The target was a bacterial 4-fold beta flower domain-containing protein.

Target sequence: MVKIDGNNVYRGAEKIGFISGNYIYDQDGDKAGYFEDNYIYDREGNRQAYIQEDYLESYSGSSSKVSLDKINESVEGGVLSEIGRCAVYLLLGD

Starting nanobody sequence: QVQLVESGGGLVQAGGSLRLSCAASGATSIVLAYTWFRQAPGKEREFVAAVTVIGGSTTYLPSVKGRFTISRDNAKNTVYLQMSSLKPEDTAVYYCGGGRKLFAKSPGSVDYWGQGTQVTVSS

This is the structural model for those sequences.
Amino acid sequence: MVKIDGNNVYRGAEKIGFISGNYIYDQDGDKAGYFEDNYIYDREGNRQAYIQEDYLESYSGSSSKVSLDKINESVEGGVLSEIGRCAVYLLLGD
Amino acid sequence: QVQLVESGGGLVQAGGSLRLSCAASGATSIVLAYTWFRQAPGKEREFVAAVTVIGGSTTYLPSVKGRFTISRDNAKNTVYLQMSSLKPEDTAVYYCGGGRKLFAKSPGSVDYWGQGTQVTVSS
């Protein structure tokens, strides 16, 4: 479970990253990745995942997908688009 | 479901080099990134390095950047940590981690752990 408060992302009391625009940063201030349209990219621009119907689907193999309901249970708070919440989930954790 | 087995640890002199291996098996297609963490006596597990499956993007703990290199052999399903210019403060048990998060720098974001391999750097 992670919580978004303002632009900051927490696990418990620990800040594990933050959001600036469509970019996701880790706890060290390094870019973790970004989202655009229904896609999530790592910091080098490799497309890592996308939303299709009710799932976040990964490009890494044949079976890696996570329901959006599961992600919404894992990422609490904040004002983010559906793809933005998925990006927090994928890039920083749950 | 996913098993991670580290090897390659040992005793090495300061300034020396060591290569750790992490063999991944089981349902590995669900793993999006692999990590190395380390734990020195009396301390919590500390992030060392991560590599993504797609694209091979890497991230390092600042204190090891330039000295350690994480890499992955997709054909062997094996992750490596090449350590060079080793210092006594690198002494720790090194753990391989994996999961569905790309840059899981917190231990709580890691889904699967290995049992660890000891690295001891003597002066």

All structures and binding effects described here were computed, so they are plausible estimates rather than measurements.

The first candidate combined L32F and G108L. The binder's Leu32 had rested against target Ser58, while Gly108 only grazed target Arg11. As I read the prediction, the pair was a large loss for binding. No reliable binding pose emerged, so the starting design remained the parent sequence. The added bulk may have crowded the interface, but neither substitution could be blamed alone.

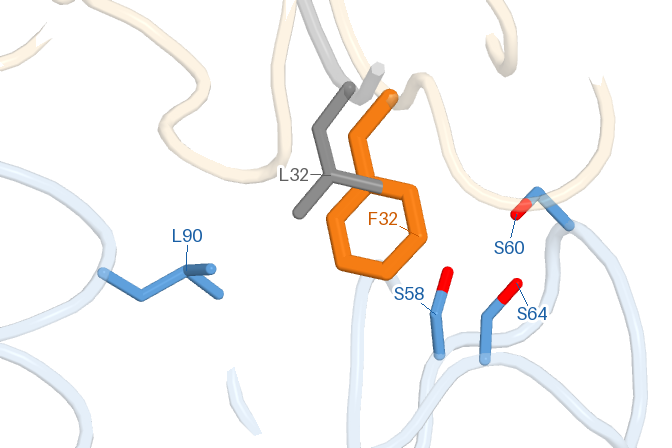
L32F near target Ser58, Ser60 and Leu90, with the old side chain in gray, the new one in orange and target residues in blue. In every panel, a dashed line is a polar contact in that particular model; the description keeps to bonds found in a majority of the models.

The next candidate carried F103R and S109A, both in CDR3. Phe103 had packed against target Ala32, and Ser109 had hydrogen-bonded to target Arg11 and the backbone of target Leu92. Placed in the parent sequence, these substitutions shifted predicted binding sharply for the worse. The binder could not be positioned with confidence. Arginine may have brought charge into a nonpolar contact, while alanine lacked serine's hydrogen-bonding hydroxyl.

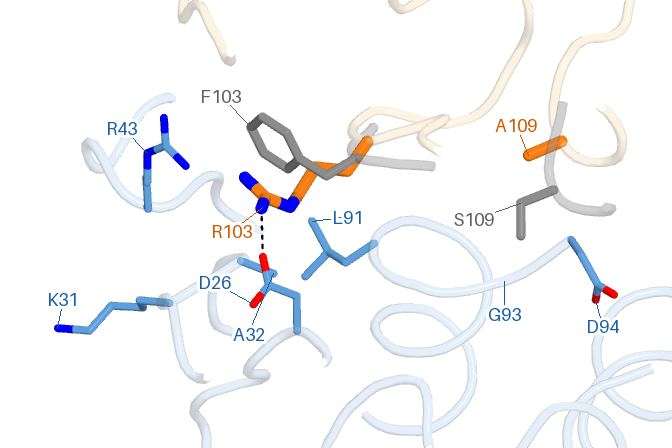
F103R and S109A, with target Asp26, Ala32, Arg43 and Leu91.

T58Y changed a CDR2 threonine whose backbone had hydrogen-bonded to target Arg43. The binder was now predicted to bind less readily, and its pose was uncertain. Tyrosine could in principle have made the same backbone bond, so its large ring may have been hard to accommodate.

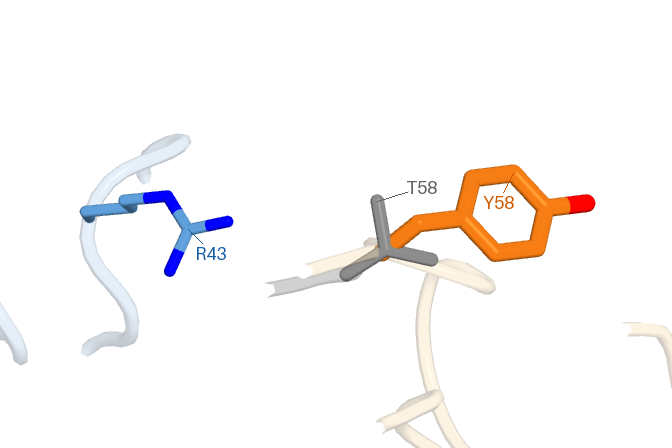
T58Y beside target Arg43.

K101L replaced a CDR3 lysine that had lain against target Tyr89, Gly93 and Asp94, forming a salt bridge with the last. I took the computed result as a loss for binding. There was no dependable pose to inspect, but leucine could offer Asp94 no polar partner, which was a plausible cost.

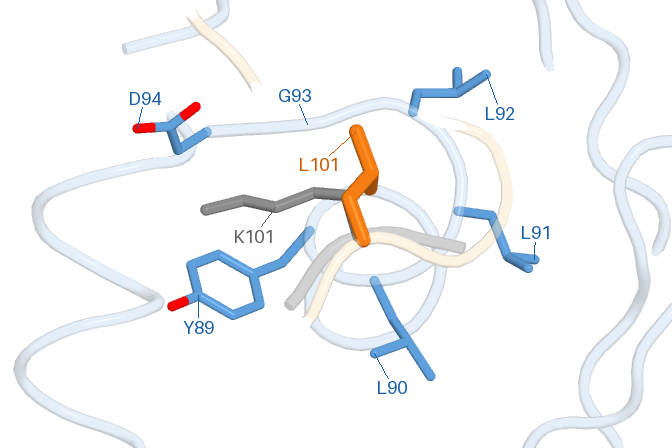
K101L among target Tyr89, Gly93 and Asp94.

S29D and K101H came next. Ser29, in CDR1, had hydrogen-bonded to target Ser63, and Lys101 still had its salt bridge to target Asp94. Introduced into the parent sequence, the pair shifted predicted binding strongly for the better, and both were carried forward.

Asp29 kept the bond to Ser63. His101 packed against target Tyr89, Leu92, Gly93 and Asp94, hydrogen-bonding to Asp94 and the Tyr89 backbone. Elsewhere in the binder, Phe103 gained a backbone-to-backbone bond with target Leu91, Lys105 met target Gln27, and Ser106 bonded to target Glu14, although Ser57 lost its bond to target Asp42. Histidine's compact polar ring may have seated CDR3 better, but its share could not be separated from that of Asp29.

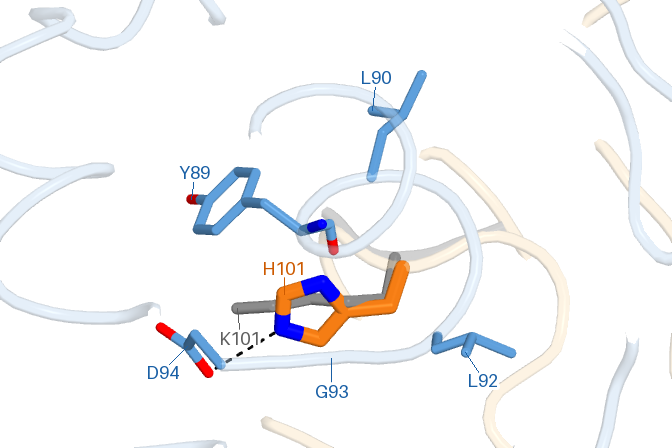
K101H with target Tyr89, Leu92, Gly93 and Asp94.

F103L removed an aromatic ring from a residue that now touched target Ala32 and Arg43 and paired its backbone with that of target Leu91. The resulting binder was expected to engage the target less readily. Leu103 kept the backbone bond and the Ala32 contact but touched target Asp26 in place of Arg43, and binder Lys105 slipped off target Gln27. The flat ring probably filled this space better than a branched chain.

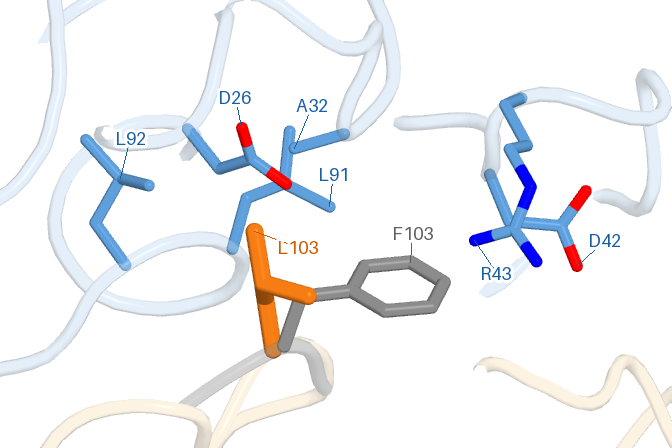
F103L with target Asp26, Ala32, Arg43 and Leu91.

D29L and K105L exchanged charged binder residues for leucines. Asp29 had bonded to target Ser63, while Lys105 had lain against target Asp26 and Gln27 and formed salt bridges with target Asp26, Asp28 and Asp30. To my eye, the prediction showed a heavy loss for binding. No trustworthy pose was found. Removing a positive charge from that acidic loop was a likely cause, though D29L may have contributed.

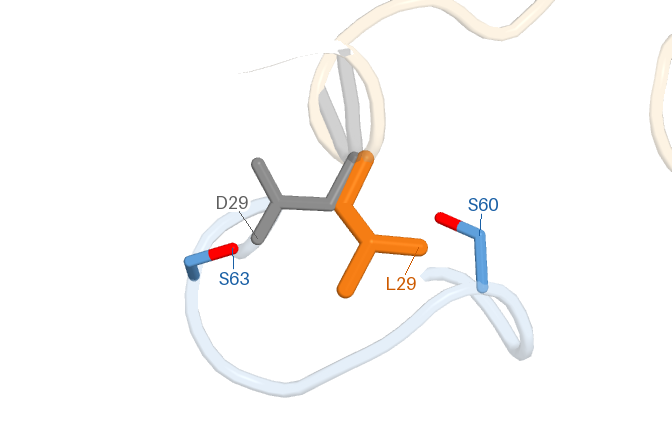
D29L overlaid on the parent's pose, near target Ser60 and Ser63.

I54A and G55V altered neighbors in CDR2. Ile54 had contacted target Gln48, Tyr59 and Ser60, with a backbone hydrogen bond to Gln48, and Gly55 had just brushed target Asn46. In the parent sequence, these substitutions moved modelled binding in an unfavorable direction. Ala54 retained only the Ser60 contact, Val55 leaned on Asn46, and binder Lys105 lost touch with target Gln27. Valine's new packing apparently did not make up for what alanine gave away, or valine was itself a burden.

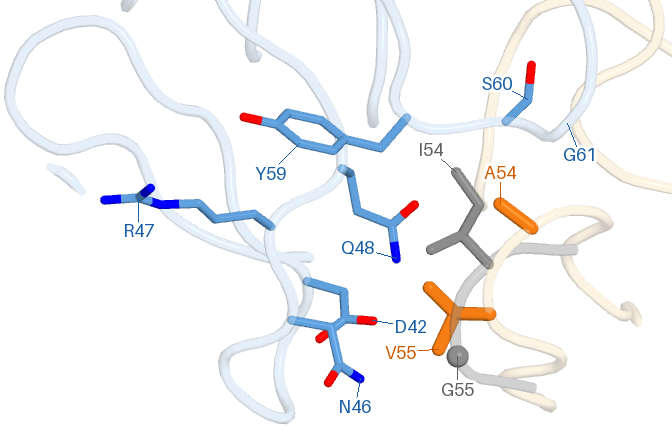
I54A and G55V with target Asn46, Gln48, Tyr59 and Ser60.

Another candidate joined H101F with L102N. His101 had hydrogen-bonded to target Tyr89 and Asp94. Leu102 had nestled against target Gln48, Leu90 and Leu91, its backbone bonded to that of Leu90. The binder was now predicted to bind far less readily, with no well-defined pose. Either change could have been responsible, since phenylalanine lacked histidine's hydrogen-bonding nitrogens and asparagine presented a polar amide to the target's leucines.

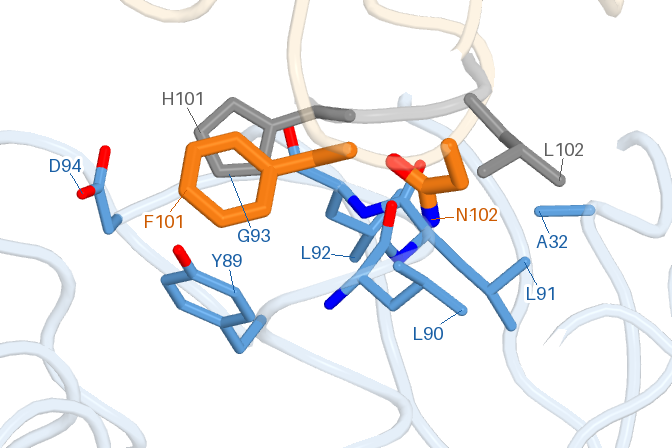
H101F and L102N overlaid on the parent's pose, with target Tyr89, Leu90, Leu91 and Asp94.

G55P and L102Y replaced the glycine that skimmed target Asn46 and the leucine lodged against target Gln48, Leu90 and Leu91. I read the computed outcome as a major loss for binding. The complex could not be modelled confidently. Proline may have constrained CDR2, and tyrosine may have been too large for the leucine's place.

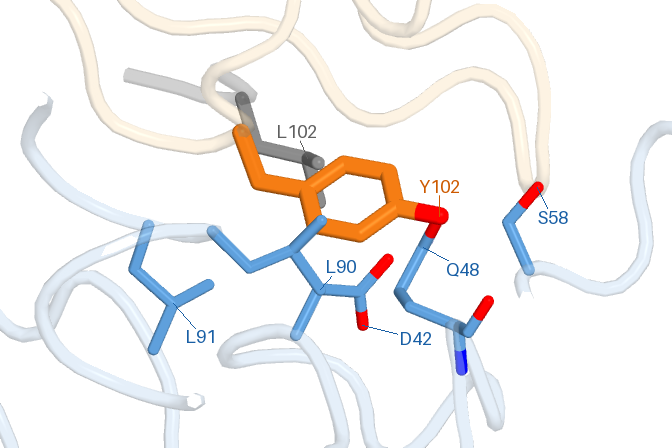
L102Y overlaid on the parent's pose, with target Gln48, Leu90 and Leu91.

L102V and K105S shortened both the leucine beside target Leu90 and Leu91 and the lysine facing the target's acidic loop. Set into the parent sequence, they shifted predicted binding steeply downward, leaving no credible pose. Valine may have fallen short of the nonpolar surface, and serine could not form salt bridges, but their effects were not separable.

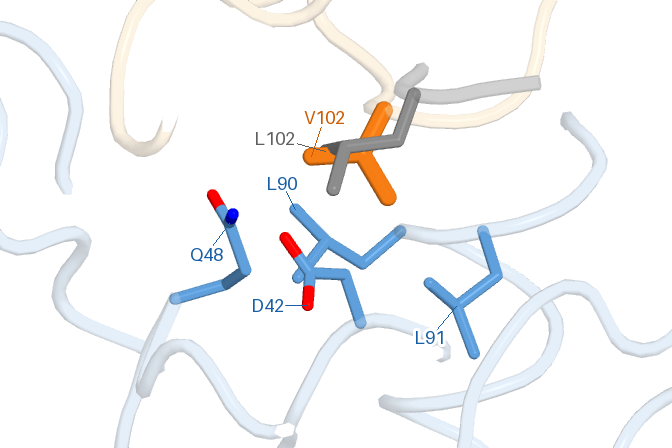
L102V overlaid on the parent's pose, with target Gln48, Leu90 and Leu91.

I54N was then paired with G108S. Ile54 had packed against target Gln48, Tyr59 and Ser60, whereas Gly108 had scarcely reached target Arg11. With these substitutions the binder was expected to bind more readily, and this candidate became the parent sequence.

Asn54 gave up that packing but kept the backbone bond to Gln48 and added a hydrogen bond to the backbone of target Arg47. Ser108 bonded to Arg11, and binder Ser57 gained bonds to target Asp42 and Asn46 along with packing against target Glu44. These polar gains seemingly outweighed the links lost between binder Lys105 and target Asp30, binder Ser106 and target Glu14, and binder Ser109 and target Leu92. Neither substitution was tested alone.

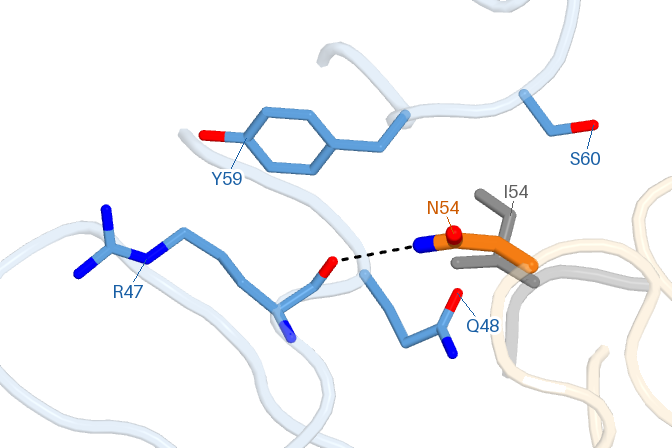
I54N with target Arg47, Gln48, Tyr59 and Ser60.

G55Q added a side chain where glycine had made only glancing contact with target Asn46. As I saw it, this was a predicted loss for binding. Gln55 packed against Asn46, and new bonds formed from binder Asn54, Thr58 and Lys105 to target Gln48, Glu44 and Asp30, respectively. However, binder Ser57 lost its bond to Glu44, and binder Pro62 and Phe103 drew away from target Asp28 and Ala32. Glycine's flexibility may have mattered to the loop, consistent with the valine and proline candidates.

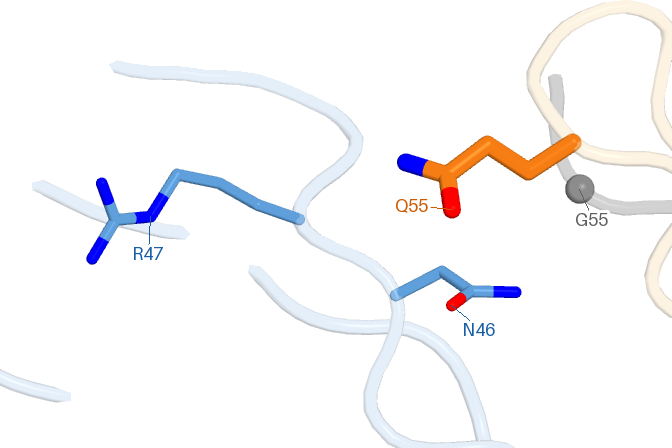
G55Q beside target Asn46 and Arg47.

L102M changed only the leucine held against target Gln48, Leu90 and Leu91. Placed in the parent sequence, it shifted computed binding very unfavorably. Yet Met102 kept the same partners and the backbone bond, and binder Asn54 gained packing against Gln48. The visible losses were at binder Ser57, which shed its bonds to target Asp42 and Asn46 and its packing against target Glu44. The contacts did not fully explain so large a drop, though leucine's particular branched shape may have been important.

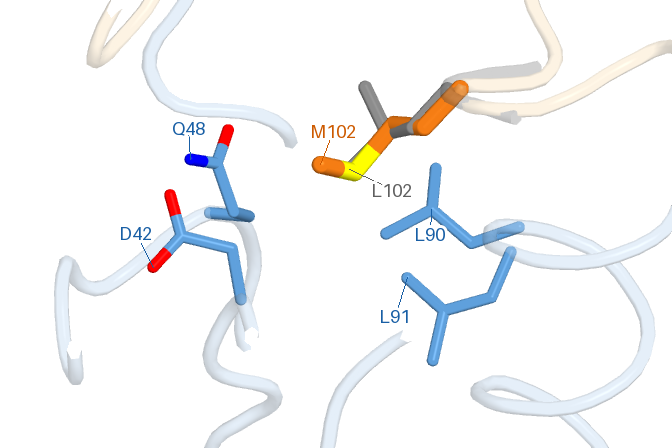
L102M with target Asp42, Gln48, Leu90 and Leu91.

V110I enlarged a CDR3 residue that had no persistent contact with the target. The binder was now predicted to bind more readily, and the substitution joined the parent sequence. Ile110 made no lasting contact either, but binder Arg100 gained a hydrogen bond to target Tyr89 and a salt bridge with target Asp94. The benefit was presumably indirect, perhaps through packing within the binder that repositioned Arg100.

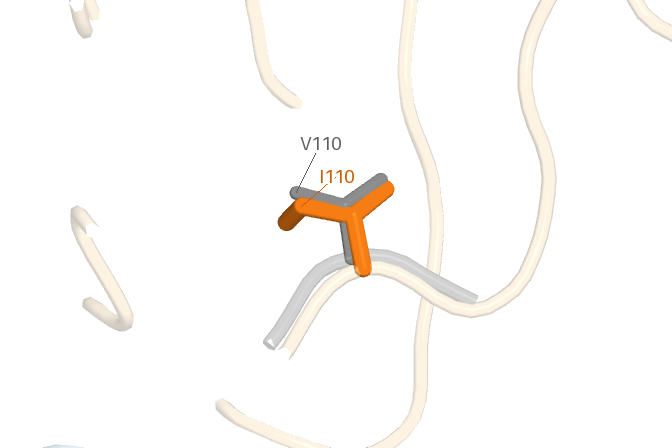
V110I, with no target residue near enough to be drawn.

V31A and S57A were made together. Val31, in CDR1, had lightly touched target Ser60, while Ser57 had hydrogen-bonded to target Asp42, Glu44 and Asn46. By my reading, the pair was a non-event for predicted binding, and the parent sequence was retained. Ala31 had no stable contact, Ala57 kept only its packing against Glu44, and binder Lys105 left target Gln27. The serine's bonds may have been worth little more than bonds to water, or V31A may have offset their loss.

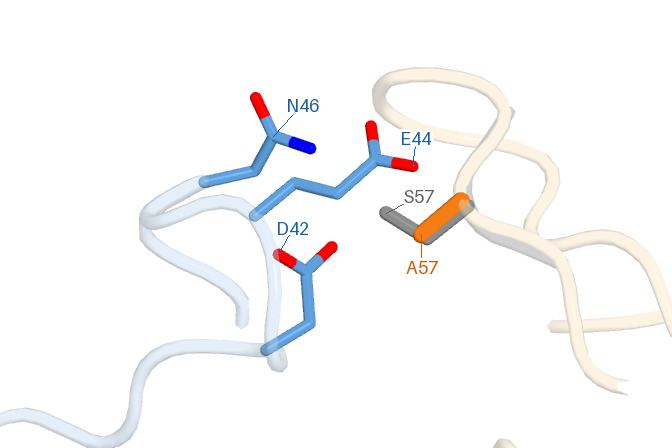
S57A with target Asp42, Glu44 and Asn46.

The best design overall carried S29D, I54N, K101H, G108S and V110I. Its interface was modelled with confidence, and its predicted binding was far better than that of the starting nanobody.

Final sequence: QVQLVESGGGLVQAGGSLRLSCAASGATDIVLAYTWFRQAPGKEREFVAAVTVNGGSTTYLPSVKGRFTISRDNAKNTVYLQMSSLKPEDTAVYYCGGGRHLFAKSPSSIDYWGQGTQVTVSS

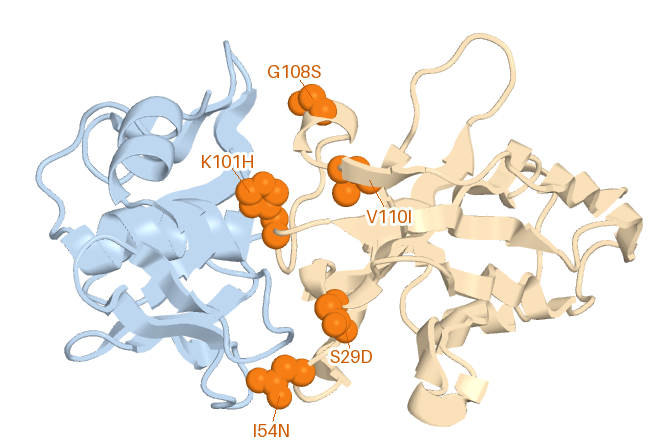
The final complex, with the target in pale blue, the binder in pale orange and side chains that differ from the start as orange spheres.

Against this target, the predictions favored a binder anchored by CDR3. They preferred leucine at binder position 102 against target Leu90 and Leu91, and phenylalanine at 103 against target Ala32 and Arg43, both backed by main-chain hydrogen bonds. Position 101 seemed to need a polar partner for target Asp94, with histidine doing best when introduced alongside Asp29. Lysine at 105 suited the target's acidic Asp26 and Asp28, although that evidence came only from paired substitutions.

Around this core, the predictions favored the binder's polar Asn54 and Ser108 as a pair, facing the target's Arg47 backbone and Arg11, together with glycine at 55 and a supporting isoleucine at 110. The hydrogen bonds of binder Ser57 appeared dispensable, at least alongside V31A. The predictions disfavored tyrosine at 58, purely nonpolar side chains at 101, and every candidate that replaced the binder's Gly55, Phe103, Lys105 or Leu102, where even methionine was costly.